# Fitting a nanobody to the helix and strands of a HicB antitoxin

How can a binder cover exposed hydrocarbon while also satisfying the amides, backbone groups and negative charges around it? This site on a bacterial HicB family antitoxin, from a type II toxin-antitoxin system, poses that problem. A helical face carries valine and isoleucine among glutamates, glutamines and an asparagine, and beside it lie strands whose backbone offers hydrogen bonds.

Target sequence: MKTIKITIEFWKEGDLVLARCPELDMVGQGDSLEQAKRNLLEVVEIQFEEMKELGTLEEFLLEAGYTSKDEIMESEKEIIGFDKSFVCLENVA

Starting nanobody (VHH): DVQLQASGGGSVQAGGSLRLSCVASQNIASFIFMGWYRQVPGSQRERVALILNGRIYYAGSVEGRFTISRDNAKNSIYLQMNNLKPEDSAVYYCRALYDSSYWGQGTQVTVSS

In silico complex, binder last:
Amino acid sequence: MKTIKITIEFWKEGDLVLARCPELDMVGQGDSLEQAKRNLLEVVEIQFEEMKELGTLEEFLLEAGYTSKDEIMESEKEIIGFDKSFVCLENVA
Amino acid sequence: DVQLQASGGGSVQAGGSLRLSCVASQNIASFIFMGWYRQVPGSQRERVALILNGRIYYAGSVEGRFTISRDNAKNSIYLQMNNLKPEDSAVYYCRALYDSSYWGQGTQVTVSS
């Protein structure tokens, strides 16, 4: 049985916590950090099961950058940081 | 705390149609997981149709016959079931996975041959 390693980003919108897997572009919601993570993992499992039934799972994982390395698949896409920048909106008026 | 109310079940002859409705007690525009499951006595609930992360999934046994849809203005999802077969007979449940997992109480669908 193969396992995949995913990244999980968290942020809040009001009282709602969101968990996103950037490699897969999948999102979970929850009332806490732990619940949002658990819900994301369920969402990932369900979508993998459905993609396997459709015969599209292997192609999806390859496009997400996953290659098989022994028993744990890791994406070749590496997160190296975050940044915040400003973009002017006054020229839109 | 979200409440889900499923309705629209009933008895119909094979080849007939039914439309199930699920109304949420709050706005669903931000929900990323809603869908329909079904259960026959003695079996586990099985996924029938899902709207999930901007994708729609159907069980193979219902593809082409069932259509899930969403109306955010009415806080509702629907399951249009066409060309019903006796093996579609089950209790149908709607589900949302939002801040927590929520289930409707279920609505019985009975298809006679």

Every structure and outcome here is a model's prediction, and none is an experimental result. Numbering is sequential along each chain, with no antibody numbering scheme.

At the start, the nanobody's CDR1 lies along the target strand at Val27 to Gln29. CDR2 meets the target helix at Val43, Ile46, Gln47 and Glu50, while CDR3 reaches from target Leu16 and Asp31 to Asn39 and Glu42. Each round makes substitutions in the template, the best design so far, and is compared with it.

## Round 1: Tyr57Asn

Tyr57Asn is classified as strongly affinity-reducing in the prediction. In CDR2, Tyr57 hydrogen-bonds to target Gln47 and packs against Gln47 and Glu50. Asparagine can also hydrogen-bond, but has less reach and surface, which may matter in these surroundings. The variant has no reliable pose, and the starting design remains the template.

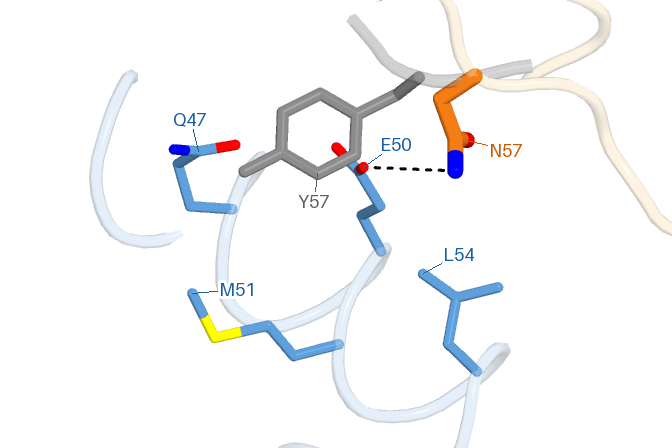
Tyr57Asn near target Gln47 and Glu50, with the old side chain gray, the new one orange and target residues blue. Throughout, dashed lines are the polar contacts of just the one model drawn; the text follows the consensus of the predictions, so the two can differ.

## Round 2: Ile32Met + Ile56Leu + Tyr57Asn

The modelled interface after Ile32Met + Ile56Leu + Tyr57Asn is plausibly less stable. In CDR1, Met32 keeps isoleucine's packing on target Gly28 and Gln29 and reaches Asn39, but gives up Val27 and a backbone hydrogen bond to Gln29. Leu56 grazes target Glu50, and Asn57 bonds to Glu50 instead of Gln47.

Elsewhere, binder Leu50 takes up packing on target Ile46, while framework Arg47 loses both that contact and its salt bridge to Glu50. Binder Asn53 loses its bond to the target's Val27 backbone, and binder Asp99 sits near the like-charged target Asp31. These costs may outweigh the gains. The template stays.

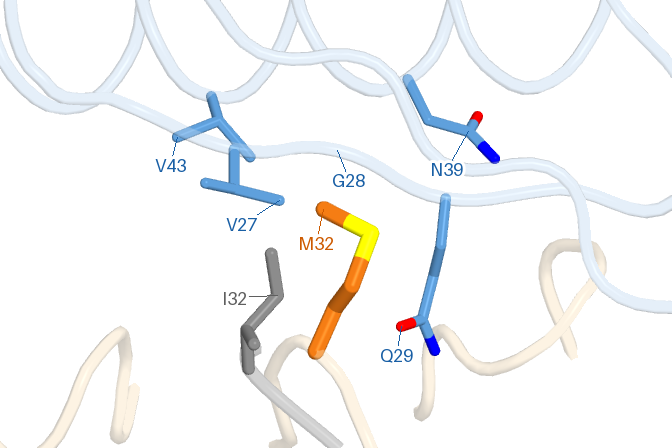
Ile32Met beside target Val27, Gly28, Gln29 and Asn39.

## Round 3: Phe31Met + Asn53Lys + Tyr98Arg

Phe31Met + Asn53Lys + Tyr98Arg is flagged for a possible large loss of predicted affinity. Phe31 only brushes target Gln29, but Asn53 hydrogen-bonds to the target's Val27 backbone and Gln47, and Tyr98 packs on target Leu16 and Gln29. Long cations may suit these uncharged partners poorly, despite the acidic surface nearby. No dependable pose emerges, and the effects cannot be separated.

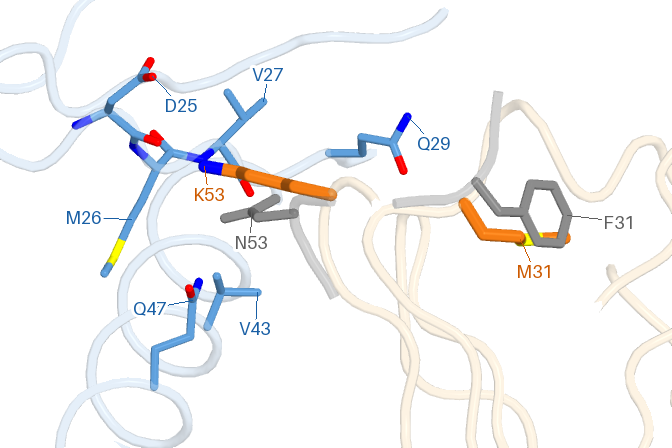
Asn53Lys and Phe31Met laid onto the template's pose, near target Val27, Gln29 and Gln47.

## Round 4: Leu52Phe

The predicted class for Leu52Phe is strongly affinity-reducing. Leu52 of CDR2 nestles against Val43, Ile46 and Gln47 on the target helix. Phenylalanine is also hydrophobic, but its rigid, larger ring probably fits this spot badly. The model cannot place the variant with confidence, so leucine stays.

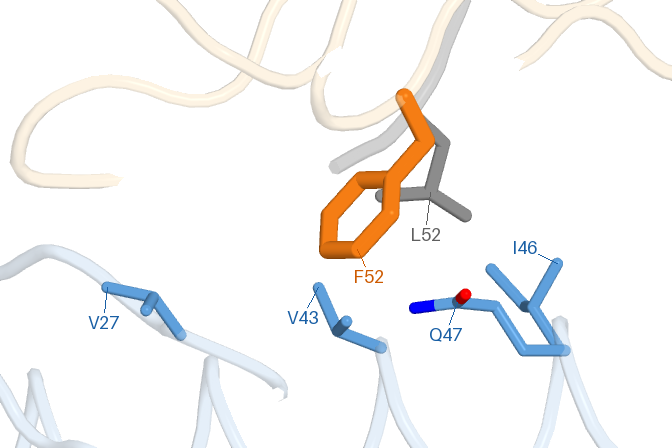
Leu52Phe laid onto the template's pose, against target Val43, Ile46 and Gln47.

## Round 5: Phe33Met + Arg55Asn + Tyr57His

After Phe33Met + Arg55Asn + Tyr57His, the computed interface is plausibly much less stable. Phe33 covers target Ile46, while Arg55 and Tyr57 hydrogen-bond to target Gln47. Shortening both polar side chains could leave that glutamine out of reach, though the uncertain pose singles out no substitution. None is kept.

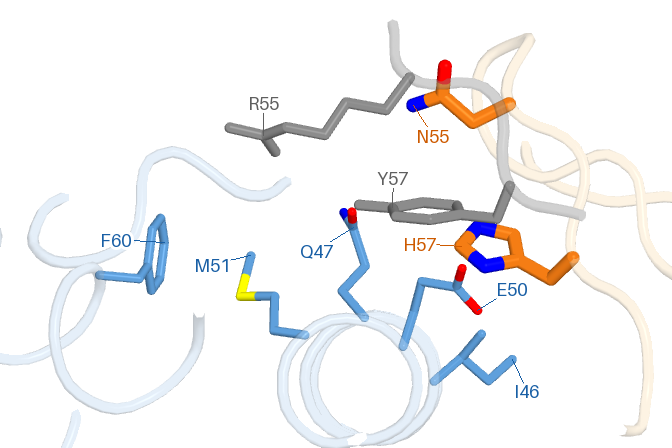
Tyr57His and Arg55Asn near target Ile46, Gln47 and Glu50.

## Round 6: Phe33Lys

The model flags Phe33Lys for a possible steep affinity loss and finds no settled pose. The CDR1 ring that packs on target Ile46 becomes a flexible, charged chain. Burying its charge beside the hydrophobic part of the helix would be costly, which may explain the result.

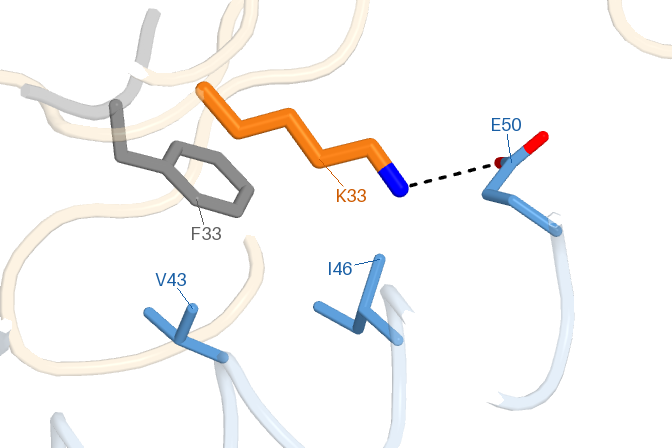
Phe33Lys beside target Val43, Ile46 and Glu50.

## Round 7: Tyr98Gly

Tyr98Gly is predicted to be strongly affinity-reducing. Tyr98 in CDR3 packs on target Leu16 and Gln29, and its backbone hydrogen-bonds to target Asn39. Glycine removes the packing surface and probably loosens the loop that presents this bond. The binding geometry becomes uncertain, and tyrosine stays.

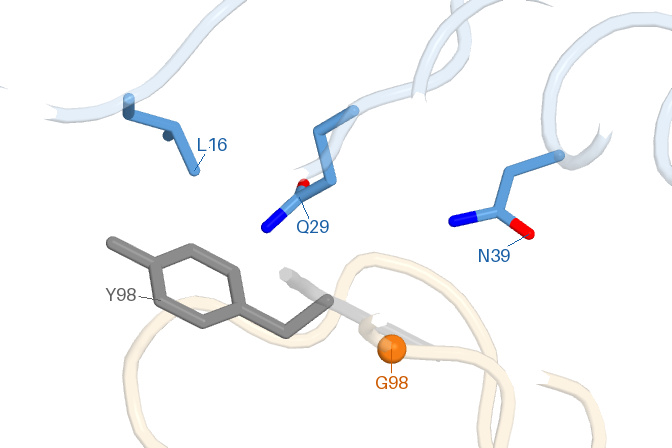
Tyr98Gly near target Leu16, Gln29 and Asn39.

## Round 8: Leu97Ser

With Leu97Ser, the predicted interface is plausibly far less stable. Leu97 of CDR3 rests against target Asn39, a reminder that polar residues also offer packing surface. Serine's small hydroxyl side chain seems a poor replacement for that cover, and no credible pose results.

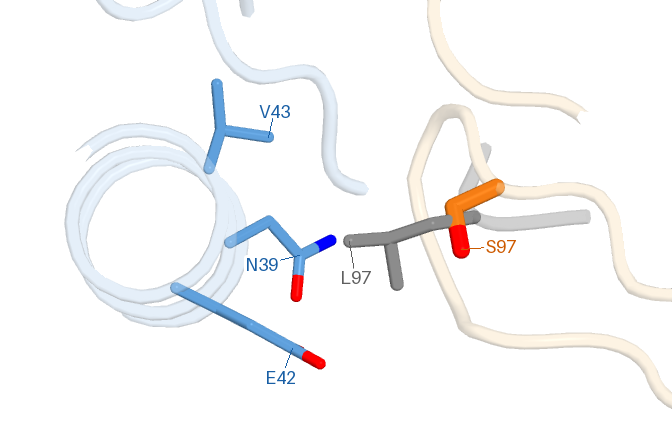
Leu97Ser laid onto the template's pose, near target Asn39, Glu42 and Val43.

## Round 9: Leu97Ala

Leu97Ala draws a flag for a possible large drop in computed affinity, again without a trustworthy pose. Alanine is nonpolar but offers only a methyl group toward target Asn39. Taken with serine, this suggests that the missing bulk matters, whatever the polarity.

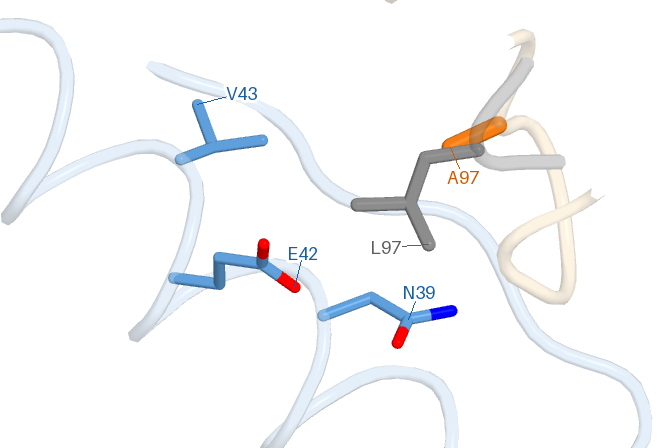
Leu97Ala laid onto the template's pose, near target Asn39, Glu42 and Val43.

## Round 10: Leu97Tyr

The model classes Leu97Tyr as strongly affinity-reducing and leaves its placement unresolved. Tyrosine supplies ample bulk where leucine meets target Asn39, but may crowd the helix. With smaller and larger replacements both faring badly, the position appears to need something close to leucine's shape. The template is unchanged.

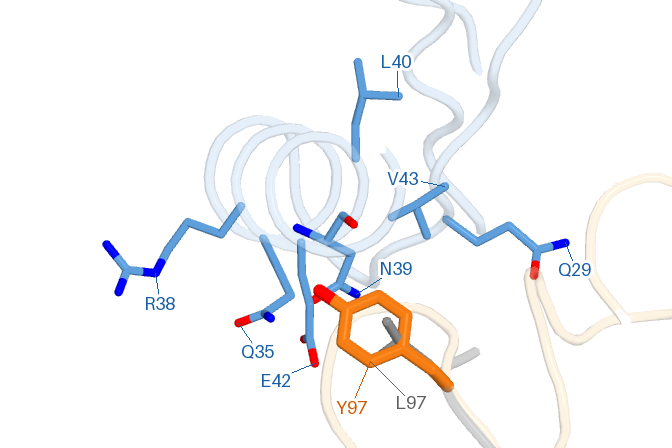
Leu97Tyr laid onto the template's pose, near target Gln35, Arg38, Asn39 and Glu42.

## Round 11: Ser30Gly + Leu52Phe + Tyr58Trp

The modelled interface after Ser30Gly + Leu52Phe + Tyr58Trp is plausibly much less stable, and has no well-defined pose. Ser30 bonds to target Gln29 through its backbone, which glycine retains, and Tyr58 hardly reaches target Glu50. Leu52Phe already fares badly alone against the helix, and these companions do not rescue it.

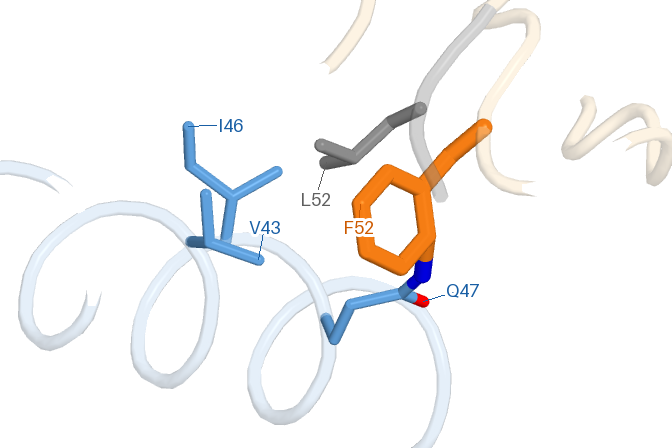
Leu52Phe beside target Val43, Ile46 and Gln47.

## Round 12: Ile32Asn

The prediction flags Ile32Asn for a possible major affinity loss. Ile32 lies across target Val27, Gly28 and Gln29, with a backbone hydrogen bond to Gln29. Asparagine is similar in size but polar, so it probably covers this strand poorly. Its pose is unreliable, and the substitution is dropped.

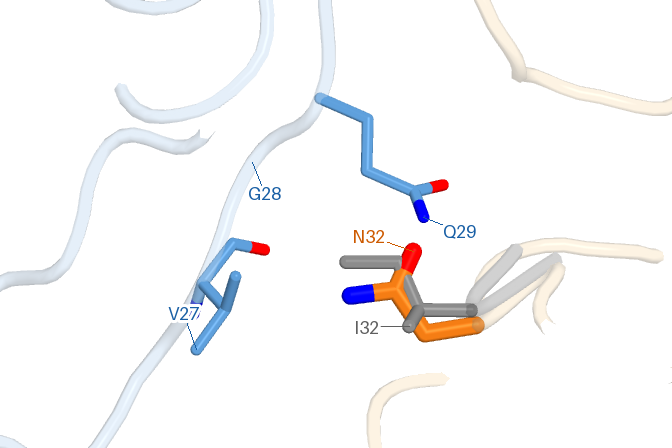
Ile32Asn laid onto the template's pose, over target Val27, Gly28 and Gln29.

## Round 13: Leu50Ala + Asn53Gly + Tyr57Phe

Leu50Ala + Asn53Gly + Tyr57Phe is classed as strongly affinity-reducing by the model. Each substitution removes something from CDR2: Leu50's light touch on target Ile46, the Asn53 amide at a position bonded to target Val27 and Gln47, and the hydroxyl of Tyr57, which also bonds to Gln47. Any of these could contribute, and no firm pose distinguishes them.

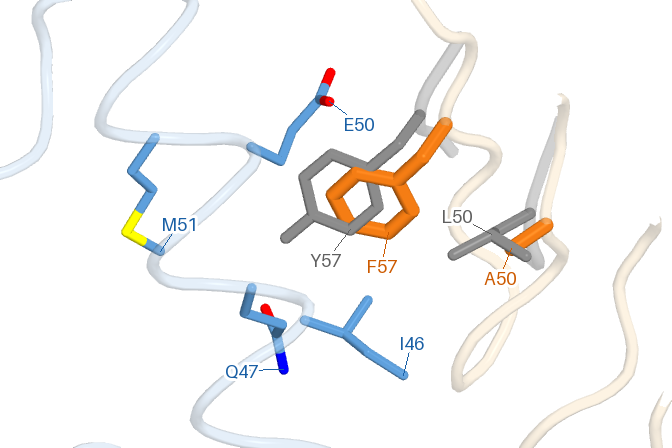
Tyr57Phe and Leu50Ala near target Ile46, Gln47 and Glu50.

## Round 14: Ser30Tyr + Tyr98Leu + Ser100Gly

After Ser30Tyr + Tyr98Leu + Ser100Gly, the predicted interface is plausibly far less stable. A large ring arrives where Ser30 bonds to target Gln29, while the Tyr98 ring over target Leu16 and Gln29 disappears. Ser100 has no lasting target contact to lose. Without a convincing pose, the cause stays open.

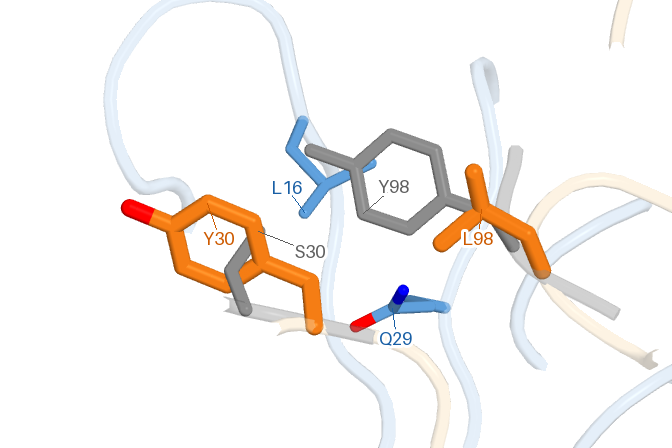
Tyr98Leu and Ser30Tyr near target Leu16 and Gln29.

## Round 15: Tyr98Leu

Tyr98Leu alone is flagged for a possible large loss of modelled affinity, with the nanobody's placement in doubt. This substitution could therefore account for the previous round. Hydrophobicity appears insufficient against target Leu16 and Gln29, which may need tyrosine's flat ring, its reach or its hydroxyl.

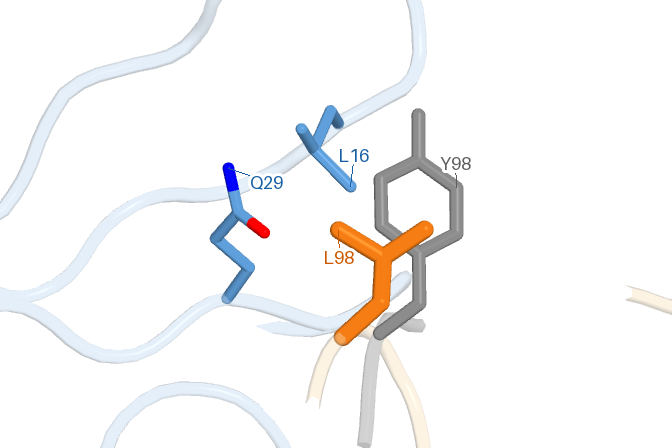
Tyr98Leu beside target Leu16 and Gln29.

## Round 16: Asp99Phe

The computed classification of Asp99Phe is strongly affinity-reducing. Asp99 of CDR3 packs on target Gly30 and Asp31 and pairs with Asp31 backbone to backbone. Removing an acid near another acid sounds helpful, but a bulky ring may disturb this close approach. No secure pose is found, and the starting design is still the template.

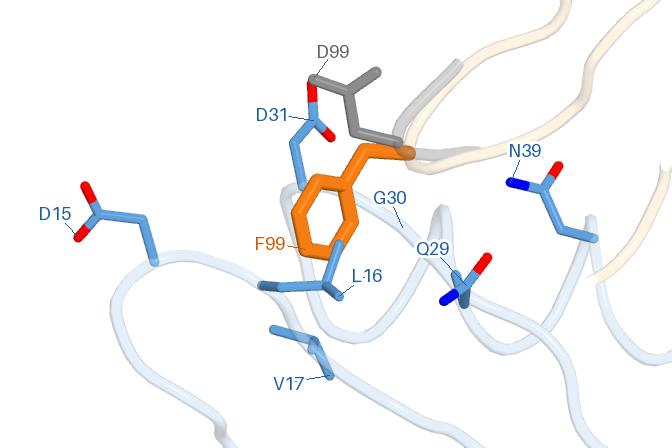
Asp99Phe laid onto the template's pose, near target Leu16, Gly30 and Asp31.

## Round 17: Phe33His + Ile56Leu + Tyr57Asn

The modelled interface after Phe33His + Ile56Leu + Tyr57Asn is plausibly more stable. Where Phe33 packs on target Ile46, His33 packs on Val43 and hydrogen-bonds to the Val27 backbone, linking helix and strand. Asn57 keeps tyrosine's bond to target Gln47 and packing on Glu50, and adds a bond to the Ile46 backbone. Leu56 only skims target Glu50.

Binder Leu50 now covers target Ile46. Framework Arg47 leaves target Ile46 and Glu50, packing on Glu49 and forming a salt bridge to Glu53, while binder Ile32 loses target Gly28.

Tyr57Asn fares badly alone and alongside Ile32Met + Ile56Leu, so its effect seems to depend on context. His33 may supply that context, but no variant isolates it. All three substitutions enter the new template.

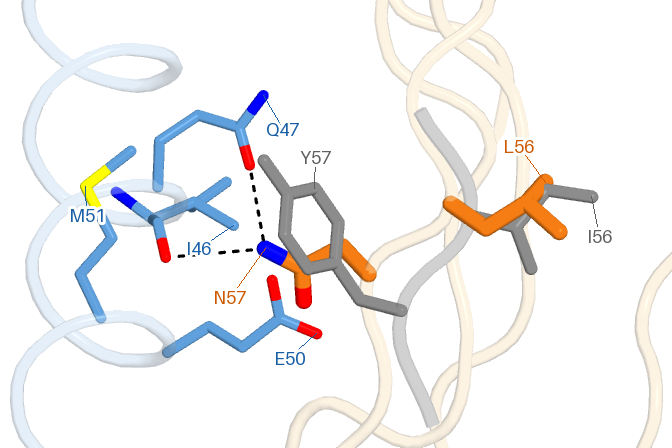
Tyr57Asn and Ile56Leu near target Ile46, Gln47 and Glu50.

## Round 18: Ser30Asp + Leu56Ile + Tyr98Met

Ser30Asp + Leu56Ile + Tyr98Met is flagged for a possible sharp fall in predicted affinity. It adds a charge where Ser30 bonds to target Gln29, reverses the peripheral substitution near target Glu50, and removes the ring from target Leu16 and Gln29. The pose is indeterminate. Losing Tyr98 is a likely contributor given earlier rounds, and the round 17 template stands.

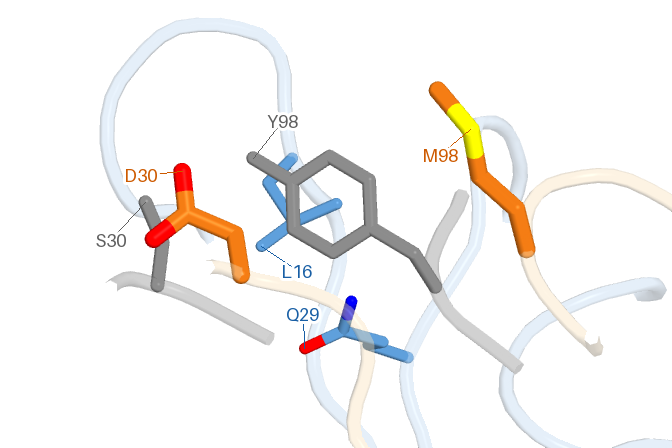
Tyr98Met and Ser30Asp near target Leu16 and Gln29.

## Round 19: Ile32Leu

Ile32Leu is classified as affinity-enhancing in the prediction. Leucine keeps isoleucine's packing on target Val27 and Gln29 and restores the backbone hydrogen bond to Gln29 seen in the starting design. Moving the branch point away from the backbone may let CDR1 settle against the strand while staying nonpolar. The substitution is kept.

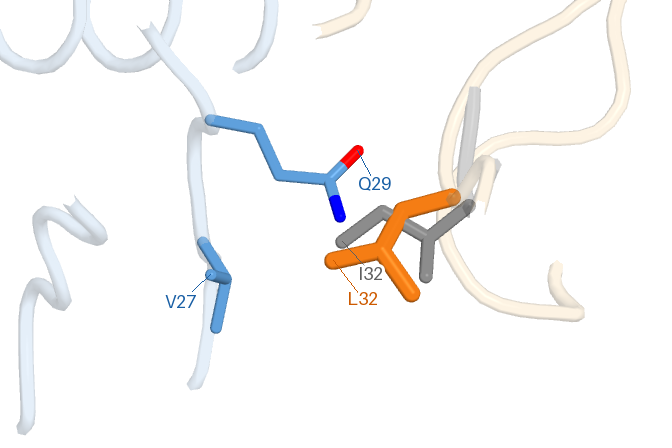
Ile32Leu against target Val27 and Gln29.

## The resulting design

The best design carries Ile32Leu + Phe33His + Ile56Leu + Tyr57Asn. It is predicted to be far better than the start, with a confidently modelled interface.

Final sequence: DVQLQASGGGSVQAGGSLRLSCVASQNIASFLHMGWYRQVPGSQRERVALILNGRLNYAGSVEGRFTISRDNAKNSIYLQMNNLKPEDSAVYYCRALYDSSYWGQGTQVTVSS

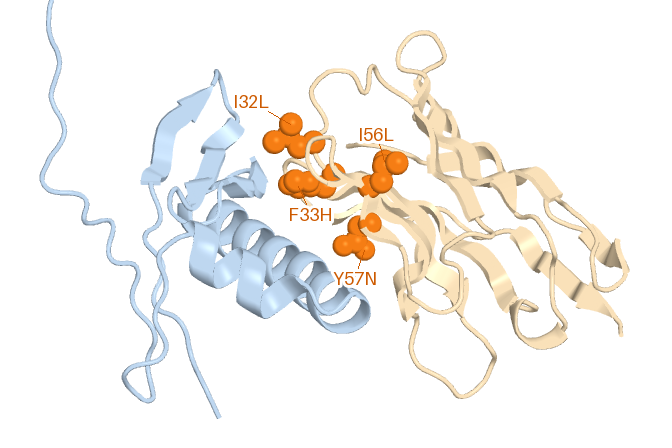
The whole final complex, with the target pale blue, the binder pale orange and side chains that differ from the start as orange spheres.

## What this target wants from a binder

Along the target strand, the predictions favor backbone hydrogen bonds from binder positions 30 and 32 to Gln29, with leucine at 32 covering Val27. Histidine at 33, in combination with Leu56 and Asn57, offers a ring for target Val43 and a polar group for the Val27 backbone.

On the helix, they favor binder Leu50 and Leu52 over target Ile46, and the short amide of Asn57 bonding to Gln47 and the Ile46 backbone. Binder Arg47 pairs with target Glu49 and Glu53, and Arg95 with Glu42. The backbones of binder Tyr58 and Gly60 also bond to target Glu50 and Glu53, respectively, although binder Glu63 sits near Glu50 as a possible repulsion.

In CDR3, the predictions favor keeping Leu97 against target Asn39, Tyr98 over Leu16 and Gln29, and Asp99 at Asp31. They disfavor shrinking or enlarging binder position 97, removing the ring at 98, placing phenylalanine at 52 or 99, and introducing asparagine at 32 or lysine at 33. Asn57 is favored only in combination, so a substitution here is best judged together with the residues around it.